Side-chain changes in a minibinder against a GYD domain protein

The target is a GYD domain superfamily protein from the TACK group.

Target sequence: MYFVTLVKFRKKPSKEDFEEFDKLEKEFSKKGLKILQDLYTLGRYDNVMVIEAPDEKTVMSFLLRQSHVVATETLTAIPKEEARRLT

Starting binder, the first parent: HRTPQENVAFLLEVADEVLAEVEREALADPDATEDDLRERVRLMREGAFRALRDMIPDAAKITPEDVARVNAFFDRKNEEMLADLRAARS

Co-folded model of the target and the binder:
């Protein structure tokens, strides 16, 4: 399944915050979570992630683990070819 | 198909698993404070409402009763986790 997560930092991320994120990403990769794109953005949001994961539970757990450092808005997404088949 | 209530129960099951990890970390950290734990639970409650809005089907059908259920869950967990922290330090 695919997800697009829009991120606002609650405070400026420290070097330690990046290190904890890297550790968390490694942990969740063992559960099948893959960050396909991870982009810092200008404007309304600070970061955008495109996530592939086996289910919503994996993404919920990943984001809840970071709820003290980030506020997120997440969209469940499908590839264009899958969307085409629904028409 | 899951009802809105079943989706809330599913979210709270996920939150319970994450809070168990948060508690283990707090109990293992001699520098963790009650205020740090309260804040972590408060922010996780916000994260749970975001997850409910964003990733649970039929989020528009979530009732005030469902919201009260989520708040009651986090209130109870906060009280339990603080009591556990106090007991570990007494």
């Amino acid at each position: 399944m695919y997800f697009v997560t829009l991120v606002k930092f609650r405070k400026k991320p420290s070097k330690e915050d990046f290190e904890e994120f890297d550790k968390l990403e490694k942990e969740f990769s063992k559960k099948g979570l893959k960050i396909l794109q991870d982009l810092y953005t200008l404007g309304r949001y600070d970061n955008v992630m495109v996530i592939e994961a086996p289910d919503e539970k994996t993404v919920m757990s990943f984001l809840l683990r970071q709820s003290h450092v980030v506020a997120t808005e997440t969209l469940t997404a499908i590839p264009k070819e899958e969307a085409r088949r629904l028409t | 198909h899951r009802t809105p209530q079943e989706n809330v129960a599913f979210l709270l099951e996920v939150a319970d698993e994450v809070l168990a990890e948060v508690e283990r970390e707090a109990l293992a950290d001699p520098d963790a404070t009650e205020d740090d734990l309260r804040e972590r639970v408060r922010l996780m409650r916000e994260g749970a409402f975001r997850a409910l809005r964003d990733m649970i089907p039929d989020a528009a059908k979530i009732t005030p009763e469902d919201v009260a259920r989520v708040n009651a869950f986090f209130d109870r967990k906060n009280e339990e986790m603080l009591a556990d922290l106090r007991a570990a330090r007494s």

The structures here are computed, and every effect on binding is a prediction drawn from them, not a measurement.

Good or bad for binding: Met44Leu/Asp54Asn in the binder? Bad, by prediction. The parent's Met44 rests against target Leu64, while its Asp54 lies against target Glu73 and Thr74 and hydrogen bonds to the Thr74 backbone. Both replacements only graze the target, and that hydrogen bond disappears. New salt bridges form elsewhere but apparently do not compensate. Either change could be responsible.

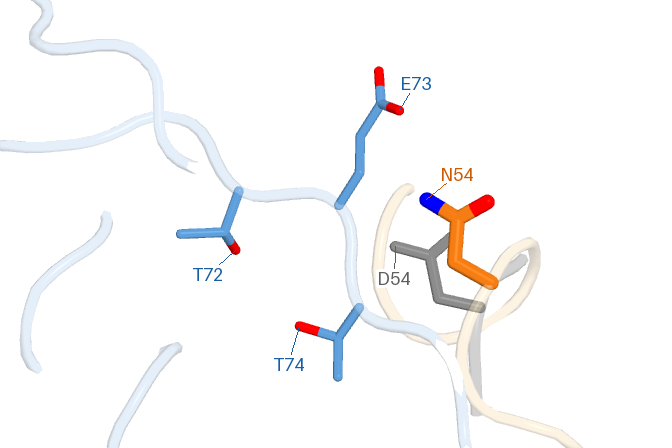
Asp54Asn beside target Thr72, Glu73 and Thr74, with the old side chain in gray, the new one in orange and target residues in blue. Throughout, dashed lines are the polar contacts of just the one model drawn; the discussion ignores those that don't recur across predictions.

Does the Glu46Val/Arg50His variant weaken or strengthen the association of the binder with the target? It is predicted to weaken it. Valine cannot keep the salt bridge from binder Glu46 to target Arg10. Histidine, shorter than arginine, gives up contact with target Ala71 and a hydrogen bond to the backbone of target Thr72.

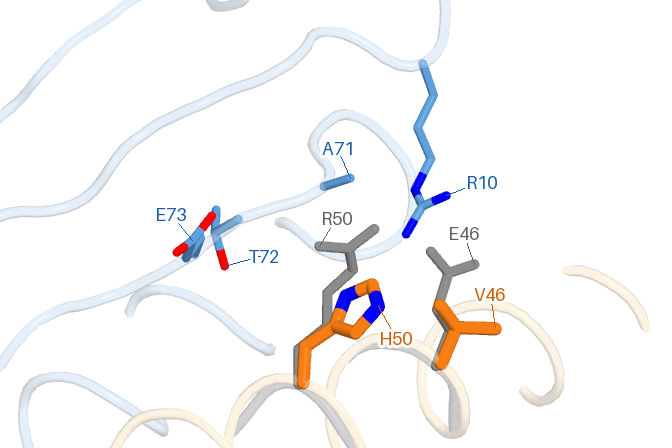
Glu46Val and Arg50His with target Arg10, Ala71, Thr72 and Glu73.

What is the expected binding outcome of Glu46Ala's neighbor-free alternative, Leu43Ser/Asp54Asn? Probably diminished binding. Binder Leu43 sits against target Arg10 and His68; the smaller serine keeps His68 but exchanges Arg10 for target Ser67. Binder Asn54 again misses the backbone of target Thr74. That repeated loss suggests aspartate matters here, although neither variant tests asparagine alone.

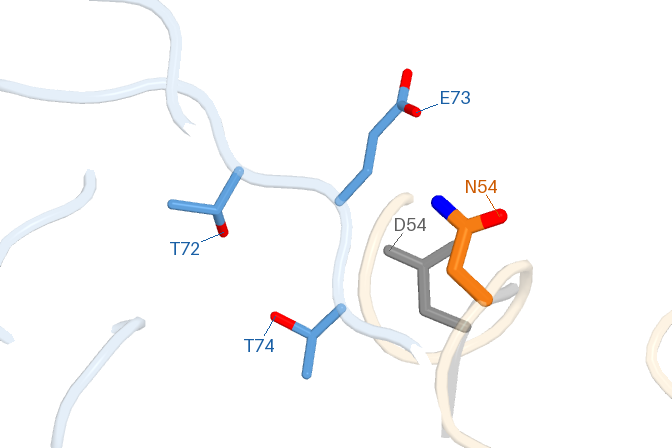
Asp54Asn with target Thr72, Glu73 and Thr74.

Is Glu46Ala alone good or bad for binding? Bad, in the model. Alanine hardly reaches target Arg10, so the salt bridge goes, while the other contacts stay as they are. This isolated change suggests that a negative charge opposite that arginine is worth keeping.

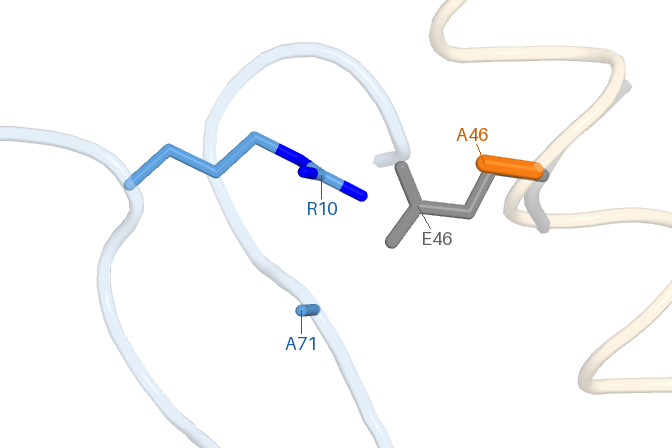
Glu46Ala with target Arg10 and Ala71.

Does Glu46Gln/Gly47Tyr weaken or strengthen the association? The prediction is that it weakens it greatly. The binder cannot be placed reliably on the target, so its new contacts are unknown. Glutamine removes the charge that pairs with target Arg10, and tyrosine may be too bulky where binder Gly47 lies close to target Leu64 and Ser67.

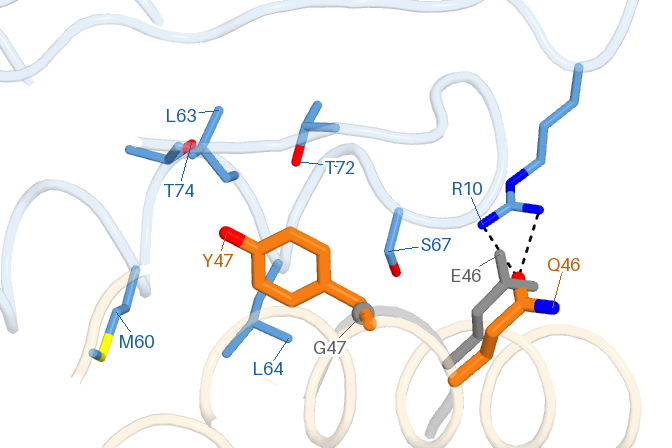
Glu46Gln and Gly47Tyr with target residues including Arg10, Leu64 and Ser67.

What binding outcome is expected from Ala15Gln/Arg53Ala? Probably much diminished binding. In the parent, Ala15 brushes target Leu64 and Arg53 hydrogen bonds to the backbone of target Thr72. The variant has no trustworthy bound arrangement, so contacts cannot settle the cause. Crowding by the longer glutamine is one possibility, and alanine cannot supply arginine's hydrogen bond.

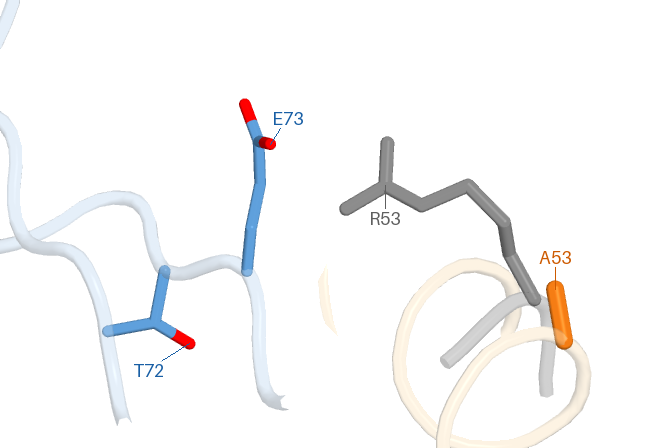
Arg53Ala with target Thr72 and Glu73.

Good or bad for binding: Glu17Phe/Arg53Gln? Very bad, as computed. The binder loses the salt bridge from Glu17 to target Lys57 and the hydrogen bond from Arg53 to target Thr72, and neither replacement finds a lasting contact. Binder Arg40 also loses its hydrogen bond to target His68. Leaving the lysine without its acidic partner plausibly contributes.

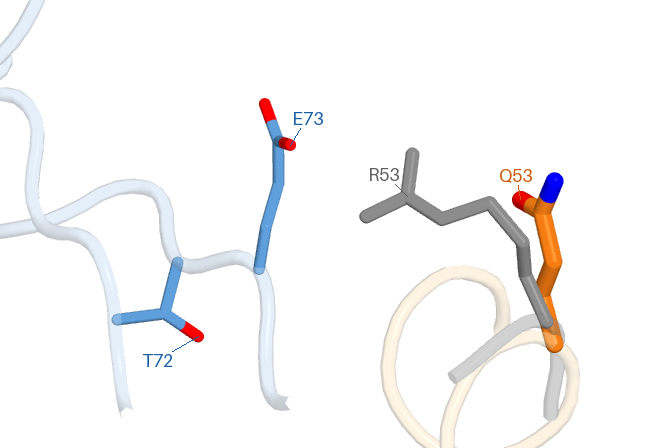
Arg53Gln with target Thr72 and Glu73.

Is the association weaker or stronger with Val18Leu/Glu21Met? Far weaker, by prediction. Binder Leu18 keeps valine's contacts with target Leu64 and Arg65 and adds Ser61, while Met21, replacing a glutamate with no stable partner, only skims the target. The binder shifts, however, and its Arg40 and Leu43 leave target His68 and Arg10, respectively. A local gain in packing may come at the expense of the overall fit.

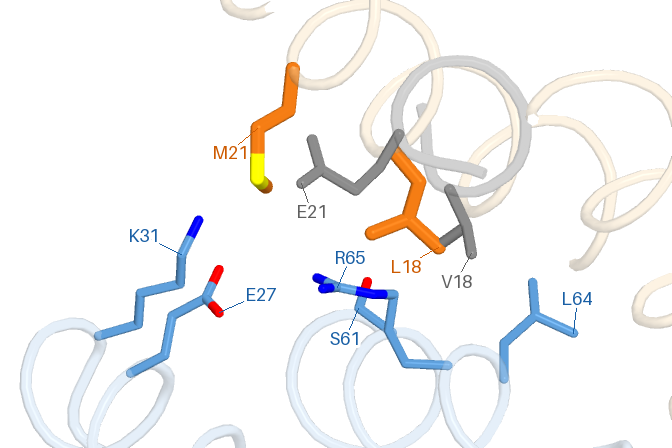
Val18Leu and Glu21Met with target residues including Glu27, Ser61, Leu64 and Arg65.

What is the expected binding outcome of Val14Met/Arg50Tyr? Probably diminished binding. Binder Val14 nestles among target Lys57, Met60 and Ser61, and methionine loses the lysine contact. Binder Tyr50 still meets target Ala71 and removes a positive charge near target Arg10, but lacks the hydrogen bond to target Thr72. Any relief of charge repulsion seems outweighed.

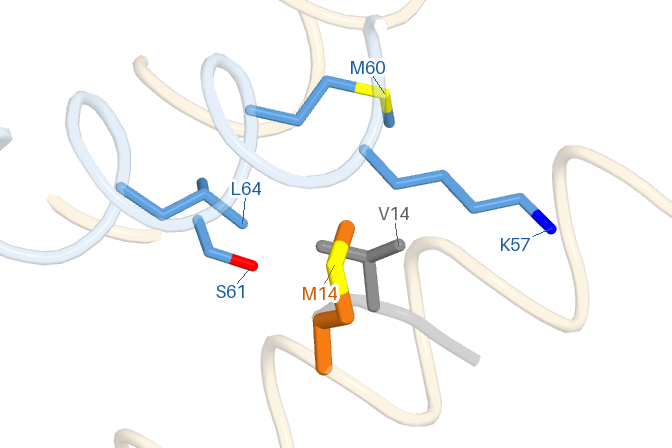
Val14Met with target Lys57, Met60, Ser61 and Leu64.

Good or bad for binding: Val14Tyr/Ala48Phe? Very bad, in the model. Binder Tyr14 retains target Lys57 but loses Met60 and Ser61. Binder Phe48 reaches target Met60, whereas alanine only grazes target Leu64. These aromatic rings may be too large for a snug fit against the target helix, though their effects cannot be separated.

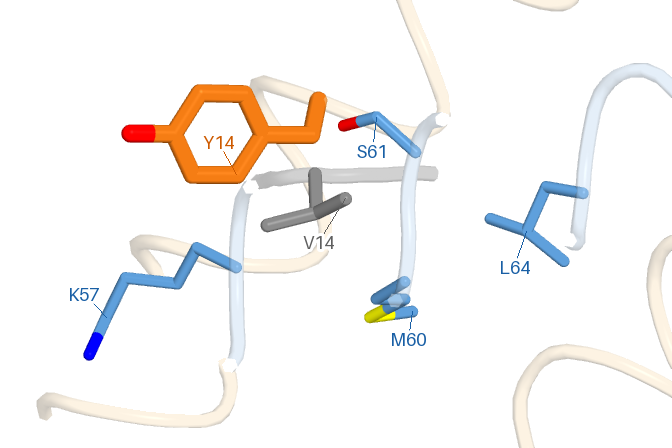
Val14Tyr with target Lys57, Met60, Ser61 and Leu64.

Does Met44Thr/Ala51Val weaken or strengthen the association? It is predicted to strengthen it, and this variant becomes the parent. Binder Ala51 meets only target Met60, while valine also reaches target Leu64, and binder Leu11 now settles against Met60 too. Thr44 gives up most of methionine's contact with target Leu64. Better hydrophobic filling at position 51 is the likelier explanation, but both changes arrive together and both are kept.

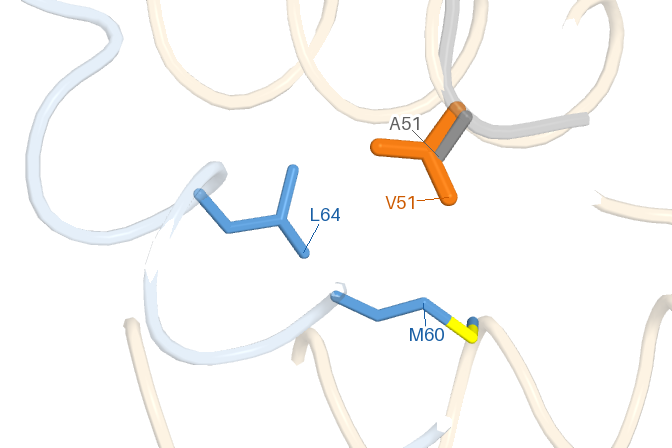
Ala51Val with target Met60 and Leu64.

What should Arg40Ala do to binding? Probably diminish it. The parent's Arg40 lies against target His68 and hydrogen bonds to it, while alanine holds no contact. The binder shifts, and its Leu43 loses target Arg10 and His68. Despite new contacts around target Glu56 and Lys57, the result suggests that the long arginine helps anchor its end of the interface.

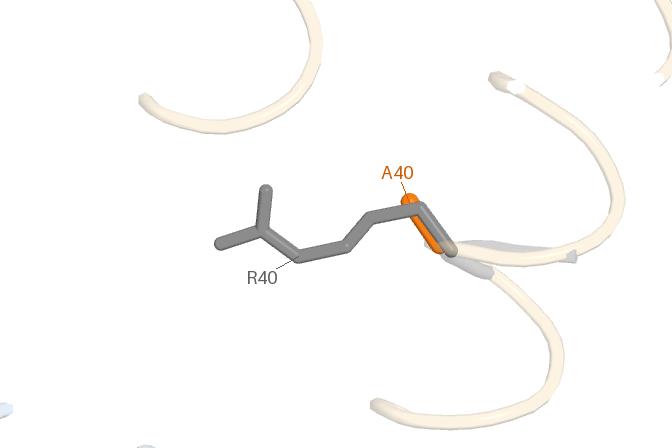
Arg40Ala, with the old binder laid onto the new placement and no target residue near enough to draw.

Good or bad for binding: Gly47Asn? Good, by prediction, and the change joins the parent. Glycine scarcely meets the target, but asparagine lies against target Ser67 and hydrogen bonds to target Arg10, Ser67 and the Val70 backbone. Its compact amide can both donate and accept hydrogen bonds, which appears to suit this polar spot. Binder Arg53 loses its bond to target Thr72, so that bond seems dispensable.

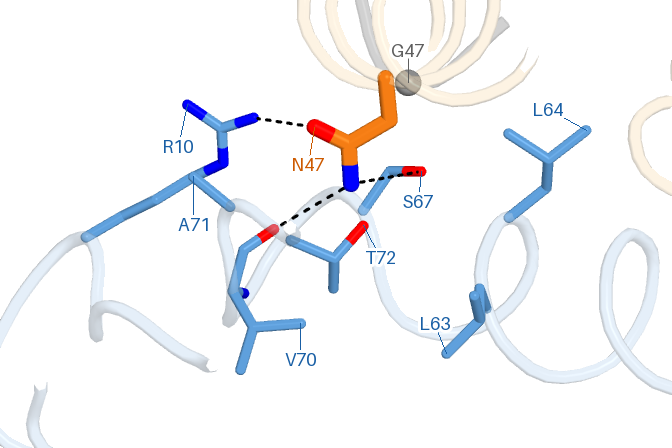
Gly47Asn with target residues including Arg10, Ser67 and Val70.

Does Val18Glu/Glu46Ser weaken or strengthen the association? It weakens it sharply in the model. Binder Glu18 gains a salt bridge to target Arg65 but loses valine's contact with target Ser61. Binder Ser46 drops the salt bridge to target Arg10, and the whole binder shifts. A salt bridge in a new place apparently cannot make up for the original pairing and fit.

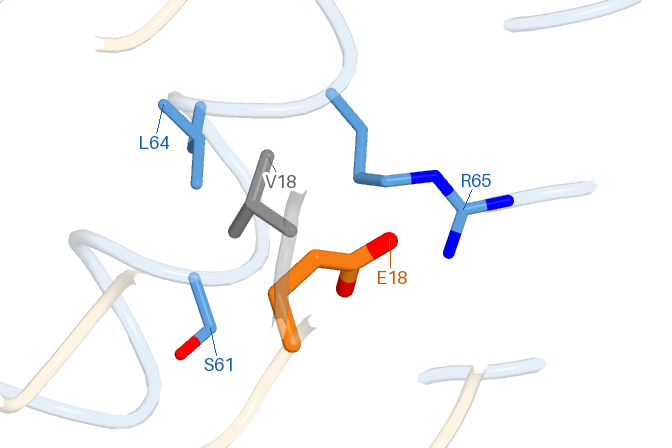
Val18Glu with target Ser61, Leu64 and Arg65.

What is the expected binding outcome of Glu46Phe/Asn47Ser? Probably much diminished binding. Phenylalanine finds no lasting partner in place of the salt bridge to target Arg10. Serine keeps a hydrogen bond to target Ser67, but not asparagine's bonds to target Arg10 and Val70. Both binder positions thus release the same arginine, which may explain the size of the setback.

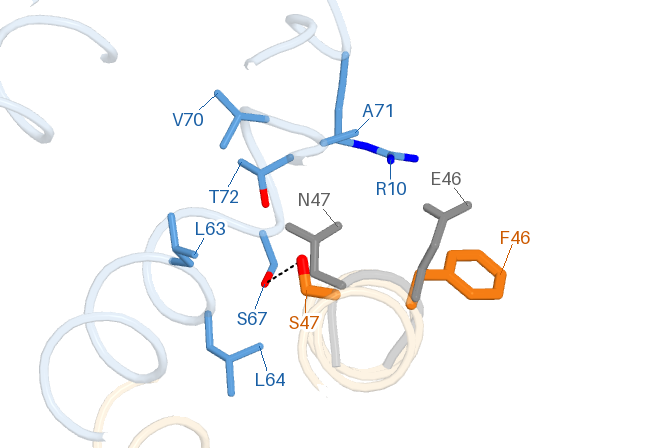
Glu46Phe and Asn47Ser with target residues including Arg10, Ser67 and Val70.

Good or bad for binding: Leu27Ile? Neither, as far as the prediction can tell. Binder position 27 has no persistent contact with the target as either leucine or isoleucine, so little effect is unsurprising. The parent keeps leucine.

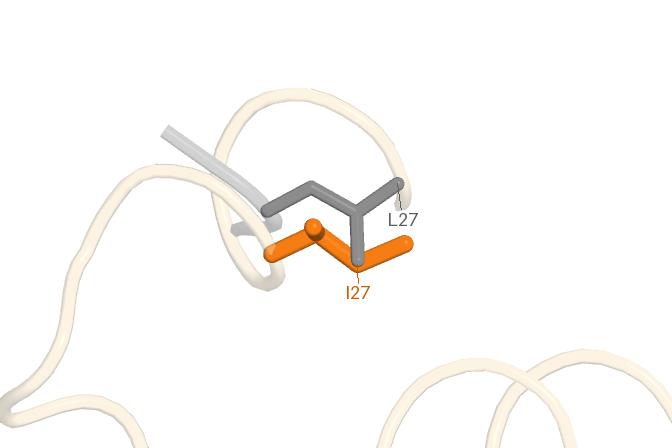
Leu27Ile, with no target residue near enough to draw.

Does Asp54Leu weaken or strengthen the association? It is computed to weaken it. Leucine still touches target Glu73 but loses both the packing and the backbone hydrogen bond at target Thr74. Nearby contacts rearrange, with binder Arg50 trading its bond to target Thr72 for a salt bridge to Glu73. Since asparagine also misses the Thr74 bond, this strand seems to prefer aspartate's carboxylate, a strong hydrogen bond acceptor.

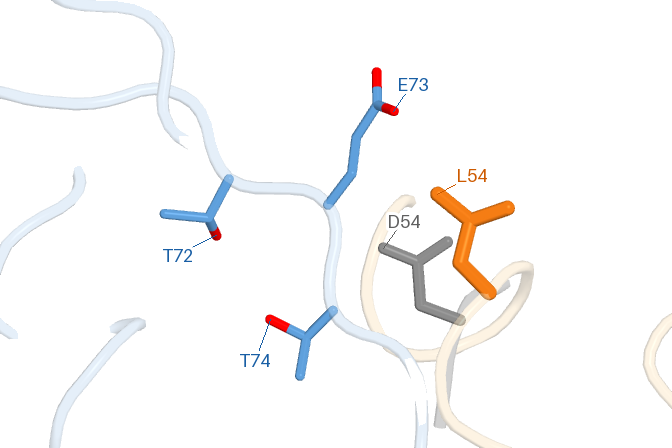
Asp54Leu with target Thr72, Glu73 and Thr74.

What binding outcome is expected from Glu46Asp/Val51Leu? Probably improved binding, and both changes are kept. Binder Asp46, though shorter, preserves the salt bridge to target Arg10. In this parent Val51 rests only on target Met60, whereas leucine reaches Leu64 as well. Binder Arg50 loses its hydrogen bond to target Thr72. Fuller hydrophobic contact with the charge pair intact plausibly explains the gain, but neither change is tested alone.

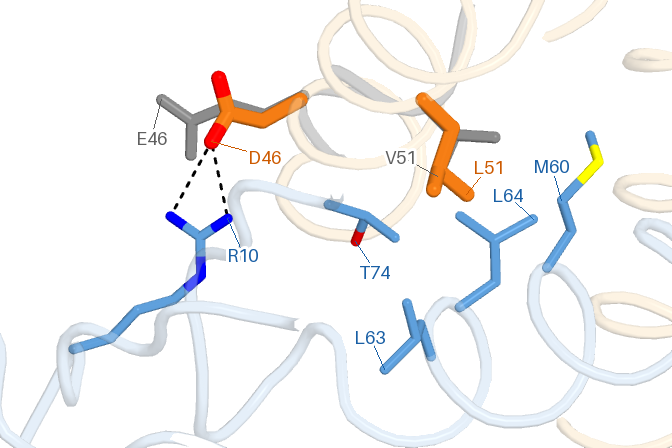
Glu46Asp and Val51Leu with target residues including Arg10, Met60 and Leu64.

This last variant is the best overall. It differs from the starting binder by Met44Thr/Glu46Asp/Gly47Asn/Ala51Leu, is predicted to bind far better, and has a confidently modeled interface.

Final binder: HRTPQENVAFLLEVADEVLAEVEREALADPDATEDDLRERVRLTRDNAFRLLRDMIPDAAKITPEDVARVNAFFDRKNEEMLADLRAARS

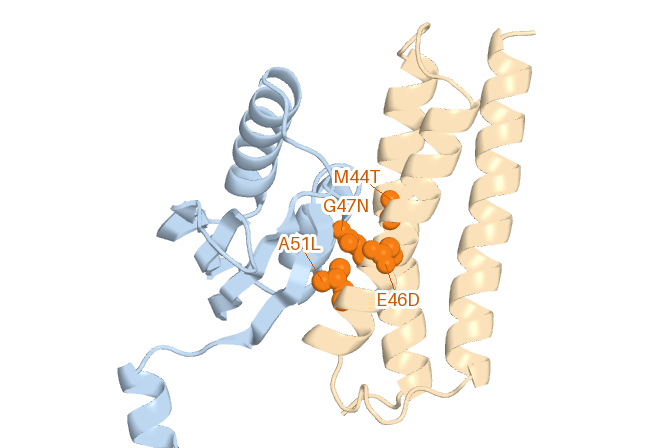
The whole final complex, with the target in pale blue, the binder in pale orange and the side chains that differ from the start as orange spheres.

The predictions favor a binder that covers target Met60 and Leu64 with well-fitted hydrophobic side chains. Binder Phe10, Leu11, Val14, Val18, Leu51 and Met55 provide that cover. Position 51 appears to welcome a larger aliphatic residue, while valine remains the safer choice at 14 and 18, although all the evidence at these three positions comes from paired changes.

Around that patch, they favor specific polar partners on the binder: an acid at 46 for target Arg10, asparagine at 47 for target Arg10, Ser67 and Val70, arginine at 40 for target His68, and aspartate at 54 for the backbone of target Thr74. Single changes support each of these. Binder Glu17 opposite target Lys57, and Leu43 against target Arg10 and His68, also look worth keeping, on less direct evidence.

The predictions argue against removing the acids at binder positions 46 and 54 and, more tentatively, against aromatic rings at 14, 47 or 48. They also disfavor changes that win a local contact while shifting the binder away from the partners it already has.